# Reading a minibinder interface, one side chain at a time

Our target was an actin-like ATPase involved in cell morphogenesis, from Aquamicrobium lusatiense, possibly just one domain of it: MMGSIVLFPPARNLRRVRAVAIEALDLDGHRSSRFIRQACRTLFLELTVAFGLPPRIARIEVQAFQDAVQAEMIRQTYCIHETGGSA

Our starting design was a 91-residue minibinder: SEEKARLRKVASELIRRVKEALREKGVPLSDEILMEIIDRFLDLLDDYVENGLSPAEVIRRFRELLEEVMKADGKGDEAEVVRVLARFLGA

Co-folded model of the target and the binder:
Amino acid sequence: MMGSIVLFPPARNLRRVRAVAIEALDLDGHRSSRFIRQACRTLFLELTVAFGLPPRIARIEVQAFQDAVQAEMIRQTYCIHETGGSA
Amino acid sequence: SEEKARLRKVASELIRRVKEALREKGVPLSDEILMEIIDRFLDLLDDYVENGLSPAEVIRRFRELLEEVMKADGKGDEAEVVRVLARFLGA
Repeated sequence: MMGSIVLFPPARNLRRVRAVAIEALDLDGHRSSRFIRQACRTLFLELTVAFGLPPRIARIEVQAFQDAVQAEMIRQTYCIHETGGSA
Repeated sequence: SEEKARLRKVASELIRRVKEALREKGVPLSDEILMEIIDRFLDLLDDYVENGLSPAEVIRRFRELLEEVMKADGKGDEAEVVRVLARFLGA
């Protein structure tokens, strides 16, 4: 693990997943879906253009990222009840 | 927003790479036409990422759009542009 060239799985980039989820929750349903779609497009281009991943692999990573965002949105919705979290 | 900043950065890199690849092939495009081509390509990527269109279907639709755009410019080198962009789709 000497270099920093190893691609970190985007679905495990919790800071980015959480940031996208929070912003999506701040939007109405239609605009929320569009925002998530655009974030996924941006990630796809980063993986293919900047990191040189094969597009098929990039699509798999983007799907995992999208799933993580939606899971985080659900978590935020159910865990925002006064305490701000579950353990 | 951070996502808009990320998009601007990757779009600039995509534009740069396409211009370099086209220049190497002897098919330079004006910045105006290249920007339109990239914008249309990004719209088609939404369908690929969201709706699961095959890379071949996306490329076919993109080739049709390029013929329209490049016909207006009169240069007619759309096949090379498609080849450059198809690398990002695995075709």

The site was a helical surface, where the target's hydrophobic F44, L45 and V49 lay among its arginines R16, R37, R41 and R59. The binder met it mainly with helices 1 and 2. All structures and binding changes here came from computation, not observation. Each variant was compared with the incumbent, the best design up to that point.

## 1. D46E

We began with D46E in helix 2, and the predicted effect was negative. The aspartate had rested against target R37 and R41, forming a salt bridge with R41. Glutamate kept the charge but added a methylene, perhaps overshooting its partner. The model could not place this variant reliably, so its contacts were unknown.

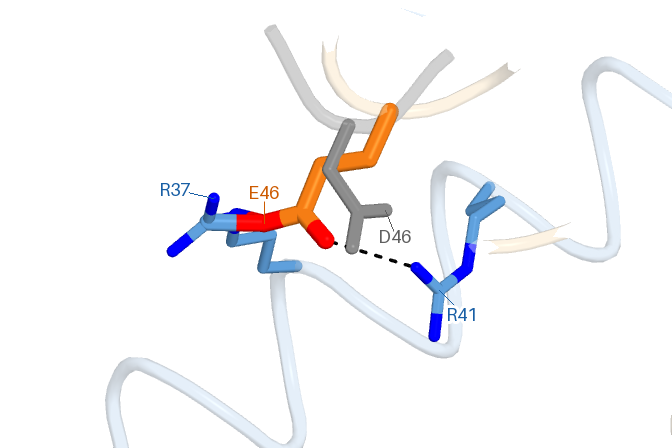
D46E beside target R37 and R41, with the old side chain gray, the new one orange and target residues blue. Each close-up shows one of several predicted models, with close polar atoms joined by dashes; the discussion ignores those that don't recur across predictions.

## 2. L45R

L45R, next door, gave a predicted loss. The binder's leucine had lain against target F44 and L45. No trustworthy arrangement emerged for arginine, but a long, charged side chain would plausibly suit that greasy patch poorly.

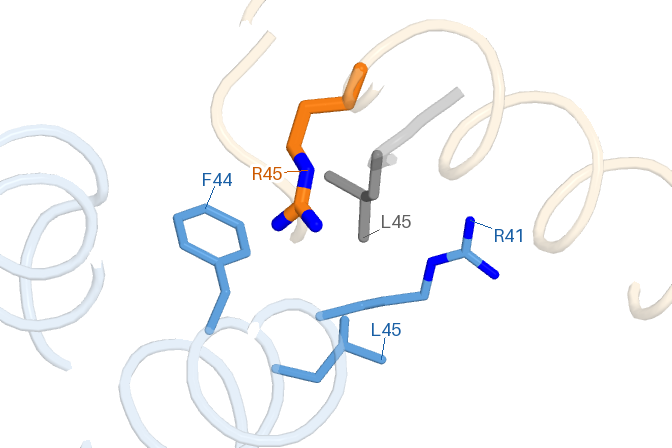
L45R with target R41, F44 and L45.

## 3. E3I

In helix 1, E3I produced a predicted loss. Glutamate had done two jobs, pairing with target R16 and leaning on target V20, F35 and A39. Isoleucine could offer only nonpolar contact, and the resulting complex was uncertain.

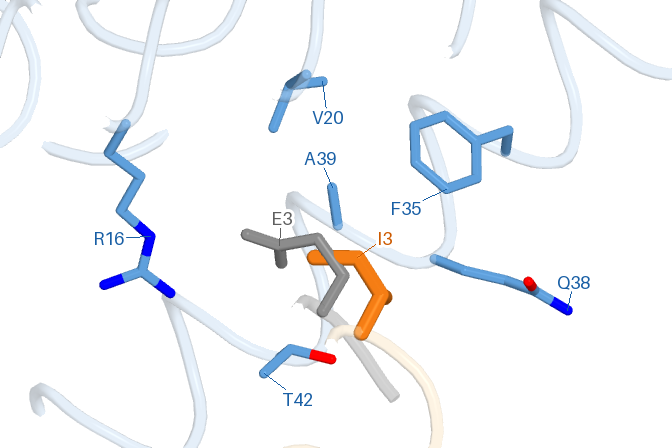
E3I among target R16, V20, F35 and A39.

## 4. E3F

For E3F, the predicted effect was negative too, again without a dependable structure. Neither a branched nor an aromatic hydrophobe had replaced glutamate successfully, which suggested that the salt bridge to target R16 mattered more than extra nonpolar surface.

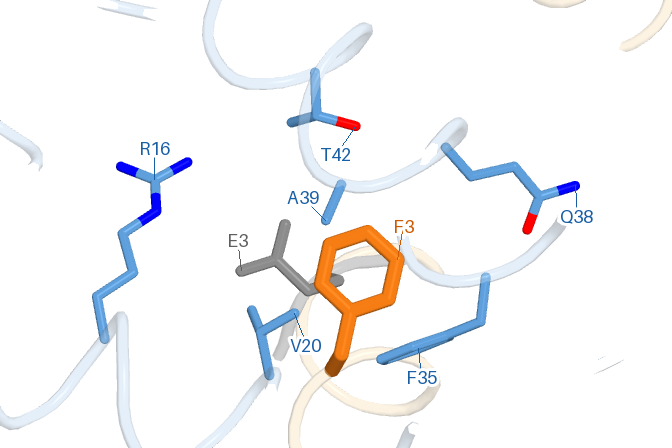
E3F among target R16, V20, F35 and A39.

## 5. G90F

G90F, in the C-terminal loop, brought a predicted loss. Glycine had only grazed target P55. A ring might have crowded that edge or restricted the backbone, but the variant's placement was too doubtful to tell.

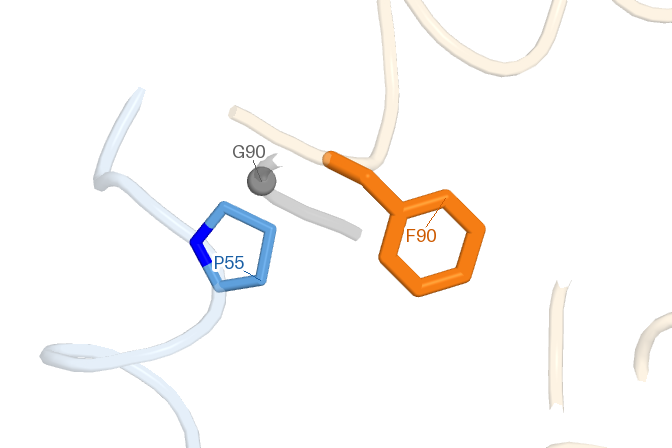
G90F near target P55.

## 6. R17K

R17K in helix 1 yielded a predicted gain and became the incumbent. Like arginine, lysine lay against target V49 and hydrogen-bonded to its backbone. Elsewhere, the backbone of binder Y48 lost its hydrogen bond to target R59. So the slimmer side chain did the same job, and the contacts left the gain unexplained.

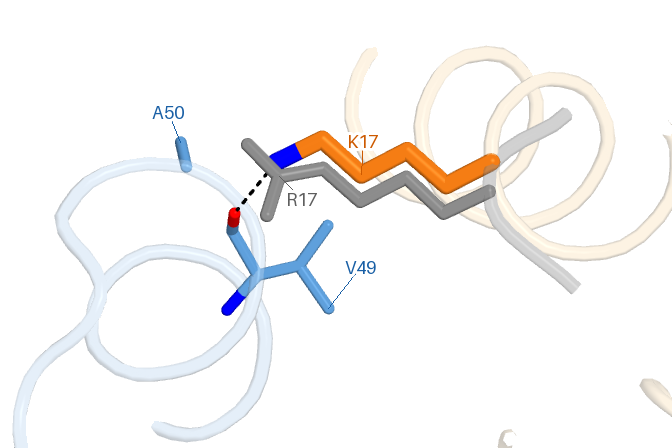
R17K beside target V49 and A50.

## 7. S1H

At the N-terminus, the predicted effect of S1H was negative. Serine had just brushed target E23. With histidine, the model found no convincing binding position, and so slight an original contact offered little explanation.

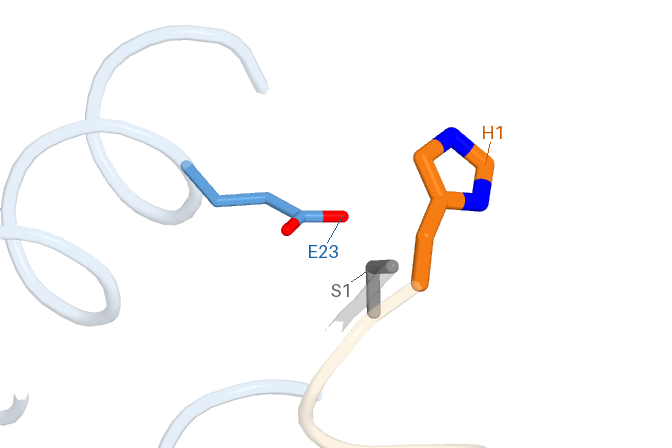
S1H near target E23.

## 8. L45V

L45V delivered a large predicted gain and joined R17K in the incumbent. Valine kept leucine's contacts with target F44 and L45, and also touched target R41. Nearby, binder Y48 now reached target P55, and the backbones of binder Y48 and V49 formed hydrogen bonds with target R59.

How could a smaller residue touch more? Probably the shorter side chain let helix 2 settle more snugly while still covering the hydrophobic patch.

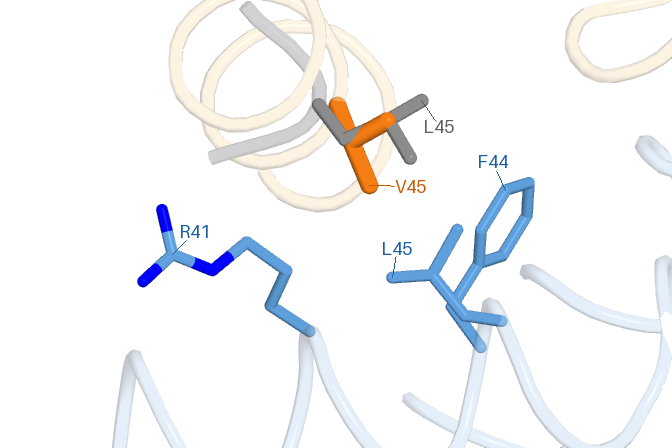
L45V against target R41, F44 and L45.

## 9. L7F

With L7F in helix 1 came a predicted gain, and the incumbent now carried R17K+L45V+L7F. Leucine and phenylalanine both rested on target T42. The broader ring may have covered it better, although no new partner appeared to account for the result.

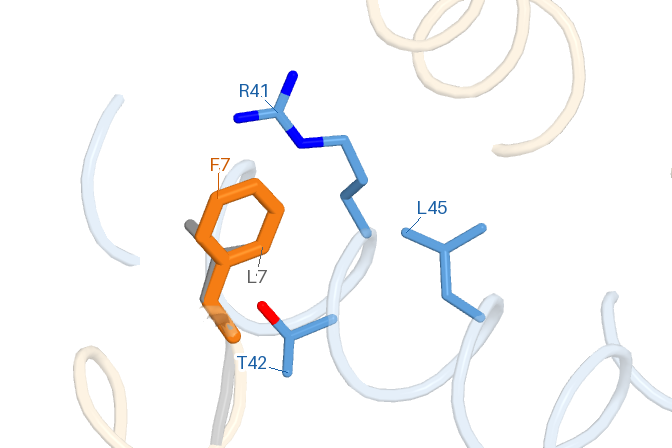
L7F near target R41, T42 and L45.

## 10. D46E

D46E, tried on this incumbent, caused a large predicted loss. Aspartate had still been touching target R37 and pairing with target R41, whereas the glutamate variant again could not be positioned with confidence. Two losses on different backgrounds suggested that length mattered here, even with the charge preserved.

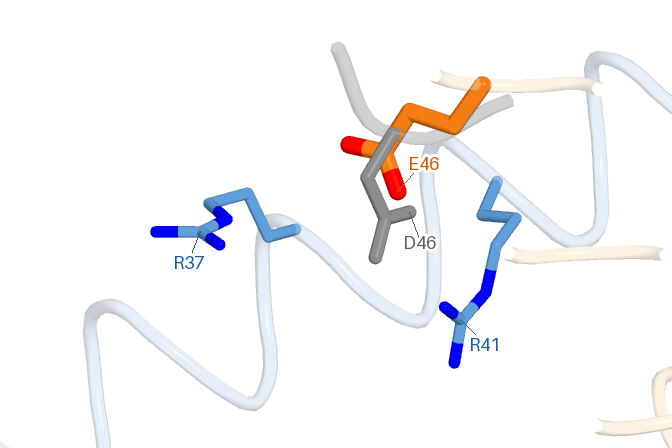
D46E beside target R37 and R41.

## 11. L66A

For L66A in helix 3, the predicted effect was neutral, and the incumbent stayed. Neither side chain made lasting contact with the target. Target R15 lost both its salt bridge with binder E2 and its closeness to the like-charged binder R6, shifts that may have offset each other.

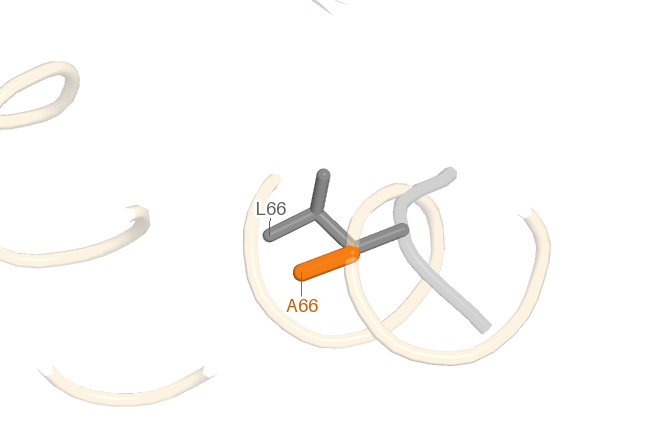
L66A, with no target residue close enough to draw.

## 12. N51D

N51D in helix 2 made essentially no predicted difference and was not kept. An acid near target R59 might sound attractive, but aspartate, like asparagine, only skimmed that arginine and formed no salt bridge.

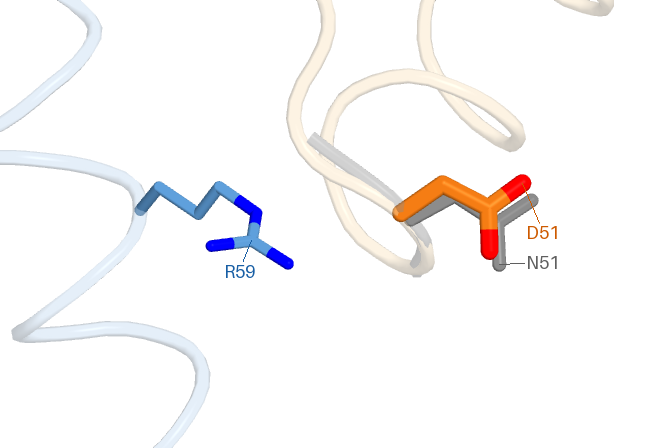
N51D near target R59.

## 13. F88L

In helix 4, F88L left predicted binding about level and was set aside. Phenylalanine had pressed on target V49, while leucine made only glancing contact with target V49 and P55. The ring apparently contributed little that was essential.

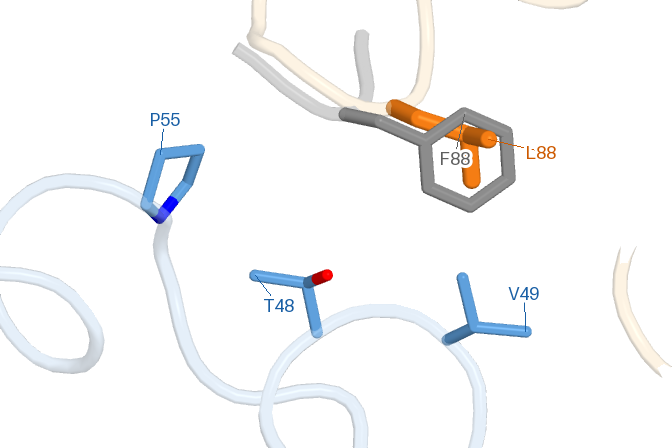
F88L near target T48, V49 and P55.

## 14. V45F

The predicted effect of V45F was strongly negative. Valine had touched target R41, F44 and L45, but phenylalanine retained only F44. Binder E50 lost its backbone hydrogen bond to target R59, and binder L89 came away from target F44. New contacts, binder V10 with target V49 and binder L42 with target L45, did not compensate.

The ring probably propped helix 2 out of position. That fitted the whole series at this spot, where valine beat leucine, and both arginine and phenylalanine lost.

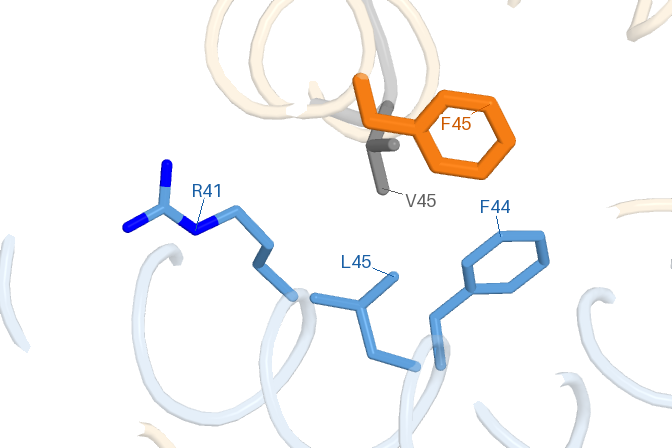
V45F with target R41, F44 and L45.

## 15. E2S

E2S in helix 1 was neutral in its predicted effect and was not adopted. Glutamate's salt bridge with target R15 disappeared, and serine found no stable partner. Meanwhile, binder R6 moved away from target R15 and paired with target E46, possibly making up the difference.

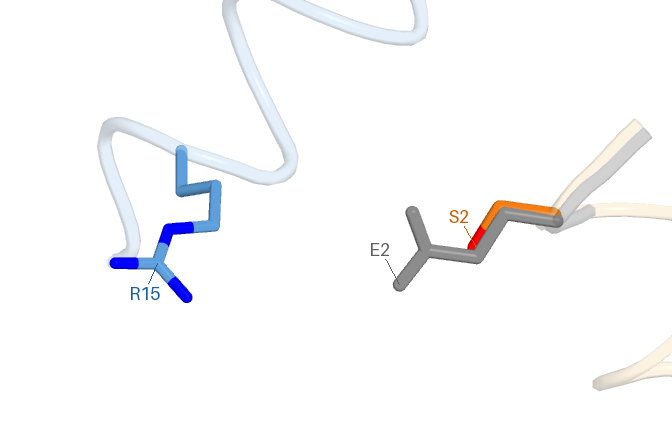
E2S near target R15.

## 16. L14F

L14F, also in helix 1, gave neither a predicted gain nor a loss, so leucine remained. Both residues lay on target V49. Binder V45 lost contact with target R41, and binder E2 and R6 drew away from target R15. Extra bulk here brought no evident benefit.

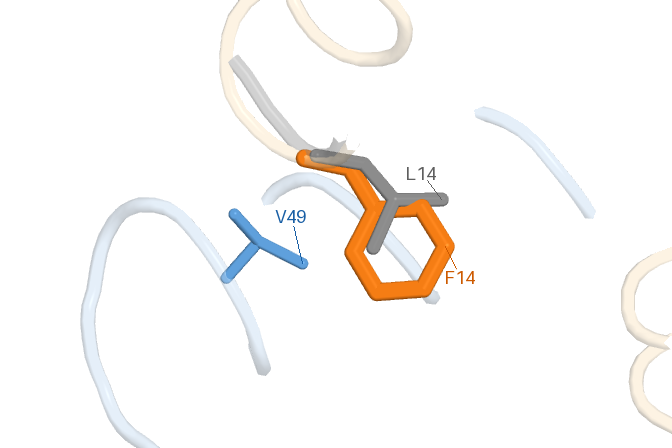
L14F against target V49.

## 17. E50Q

Predicted binding hardly moved with E50Q in helix 2, and the incumbent stood. Glutamine still touched target R37 and kept the backbone hydrogen bond to target R59, but gave up the R37 salt bridge. Binder D46 also lost its contact and salt bridge with target R41, and binder F7 left target T42, while the backbone of binder L42 gained a hydrogen bond to target R41.

This was a useful caution: the D46 salt bridge could vanish at little predicted cost, so its loss alone might not explain D46E.

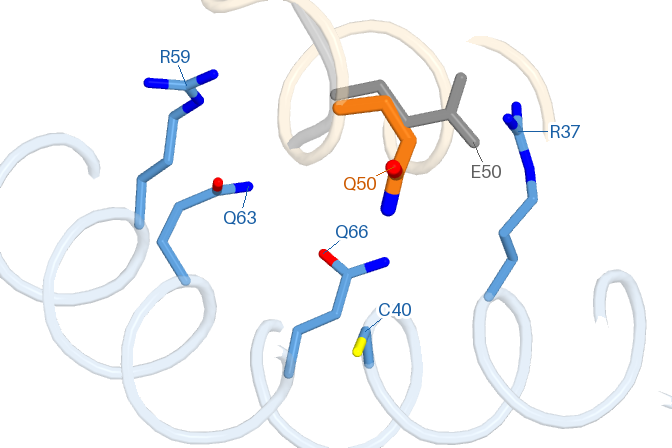
E50Q with target R37, R59 and their neighbors.

## 18. R87K

R87K in helix 4 had a negligible predicted effect and was not retained. Both side chains were positive, and both made only marginal contact with target P55. Binder R6 drifted from target R15, with no apparent benefit.

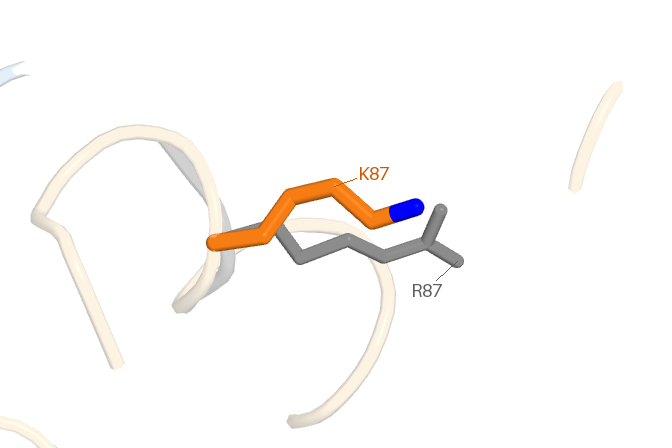
R87K, with no target residue close enough to draw.

## What this target wants from a binder

The best design carried L7F+R17K+L45V, with a confidently modelled interface and a large predicted gain over the start.

Its sequence was: SEEKARFRKVASELIRKVKEALREKGVPLSDEILMEIIDRFLDLVDDYVENGLSPAEVIRRFRELLEEVMKADGKGDEAEVVRVLARFLGA

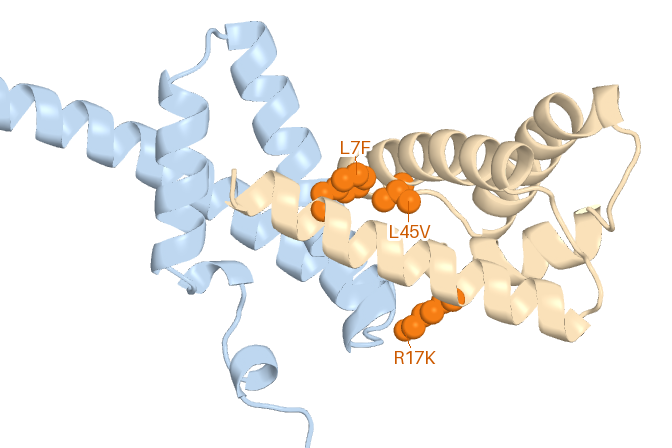
The final complex, with the target pale blue, the binder pale orange and the side chains that differ from the start as orange spheres.

In helix 2, the predictions favored a small hydrophobe, valine, at binder position 45, against target R41, F44 and L45. They preferred the short acid D46 beside target R37 and R41. Binder Y48 and V49, never varied, covered target F44 and, along with E50, offered backbone hydrogen bonds to target R59.

In helix 1, they favored the acidic E3 facing target R16, the aromatic F7 on target T42, and K17 at the backbone of target V49. The charges on binder E2 and E50 seemed dispensable individually, and positions 14, 51, 66, 87 and 88 tolerated the changes tried.

The predictions argued against arginine or phenylalanine at binder position 45, glutamate at 46, hydrophobes at 3, and the bulkier rings tried at 1 and 90. Above all, they favored side chains sized to let helix 2 sit snugly on the target.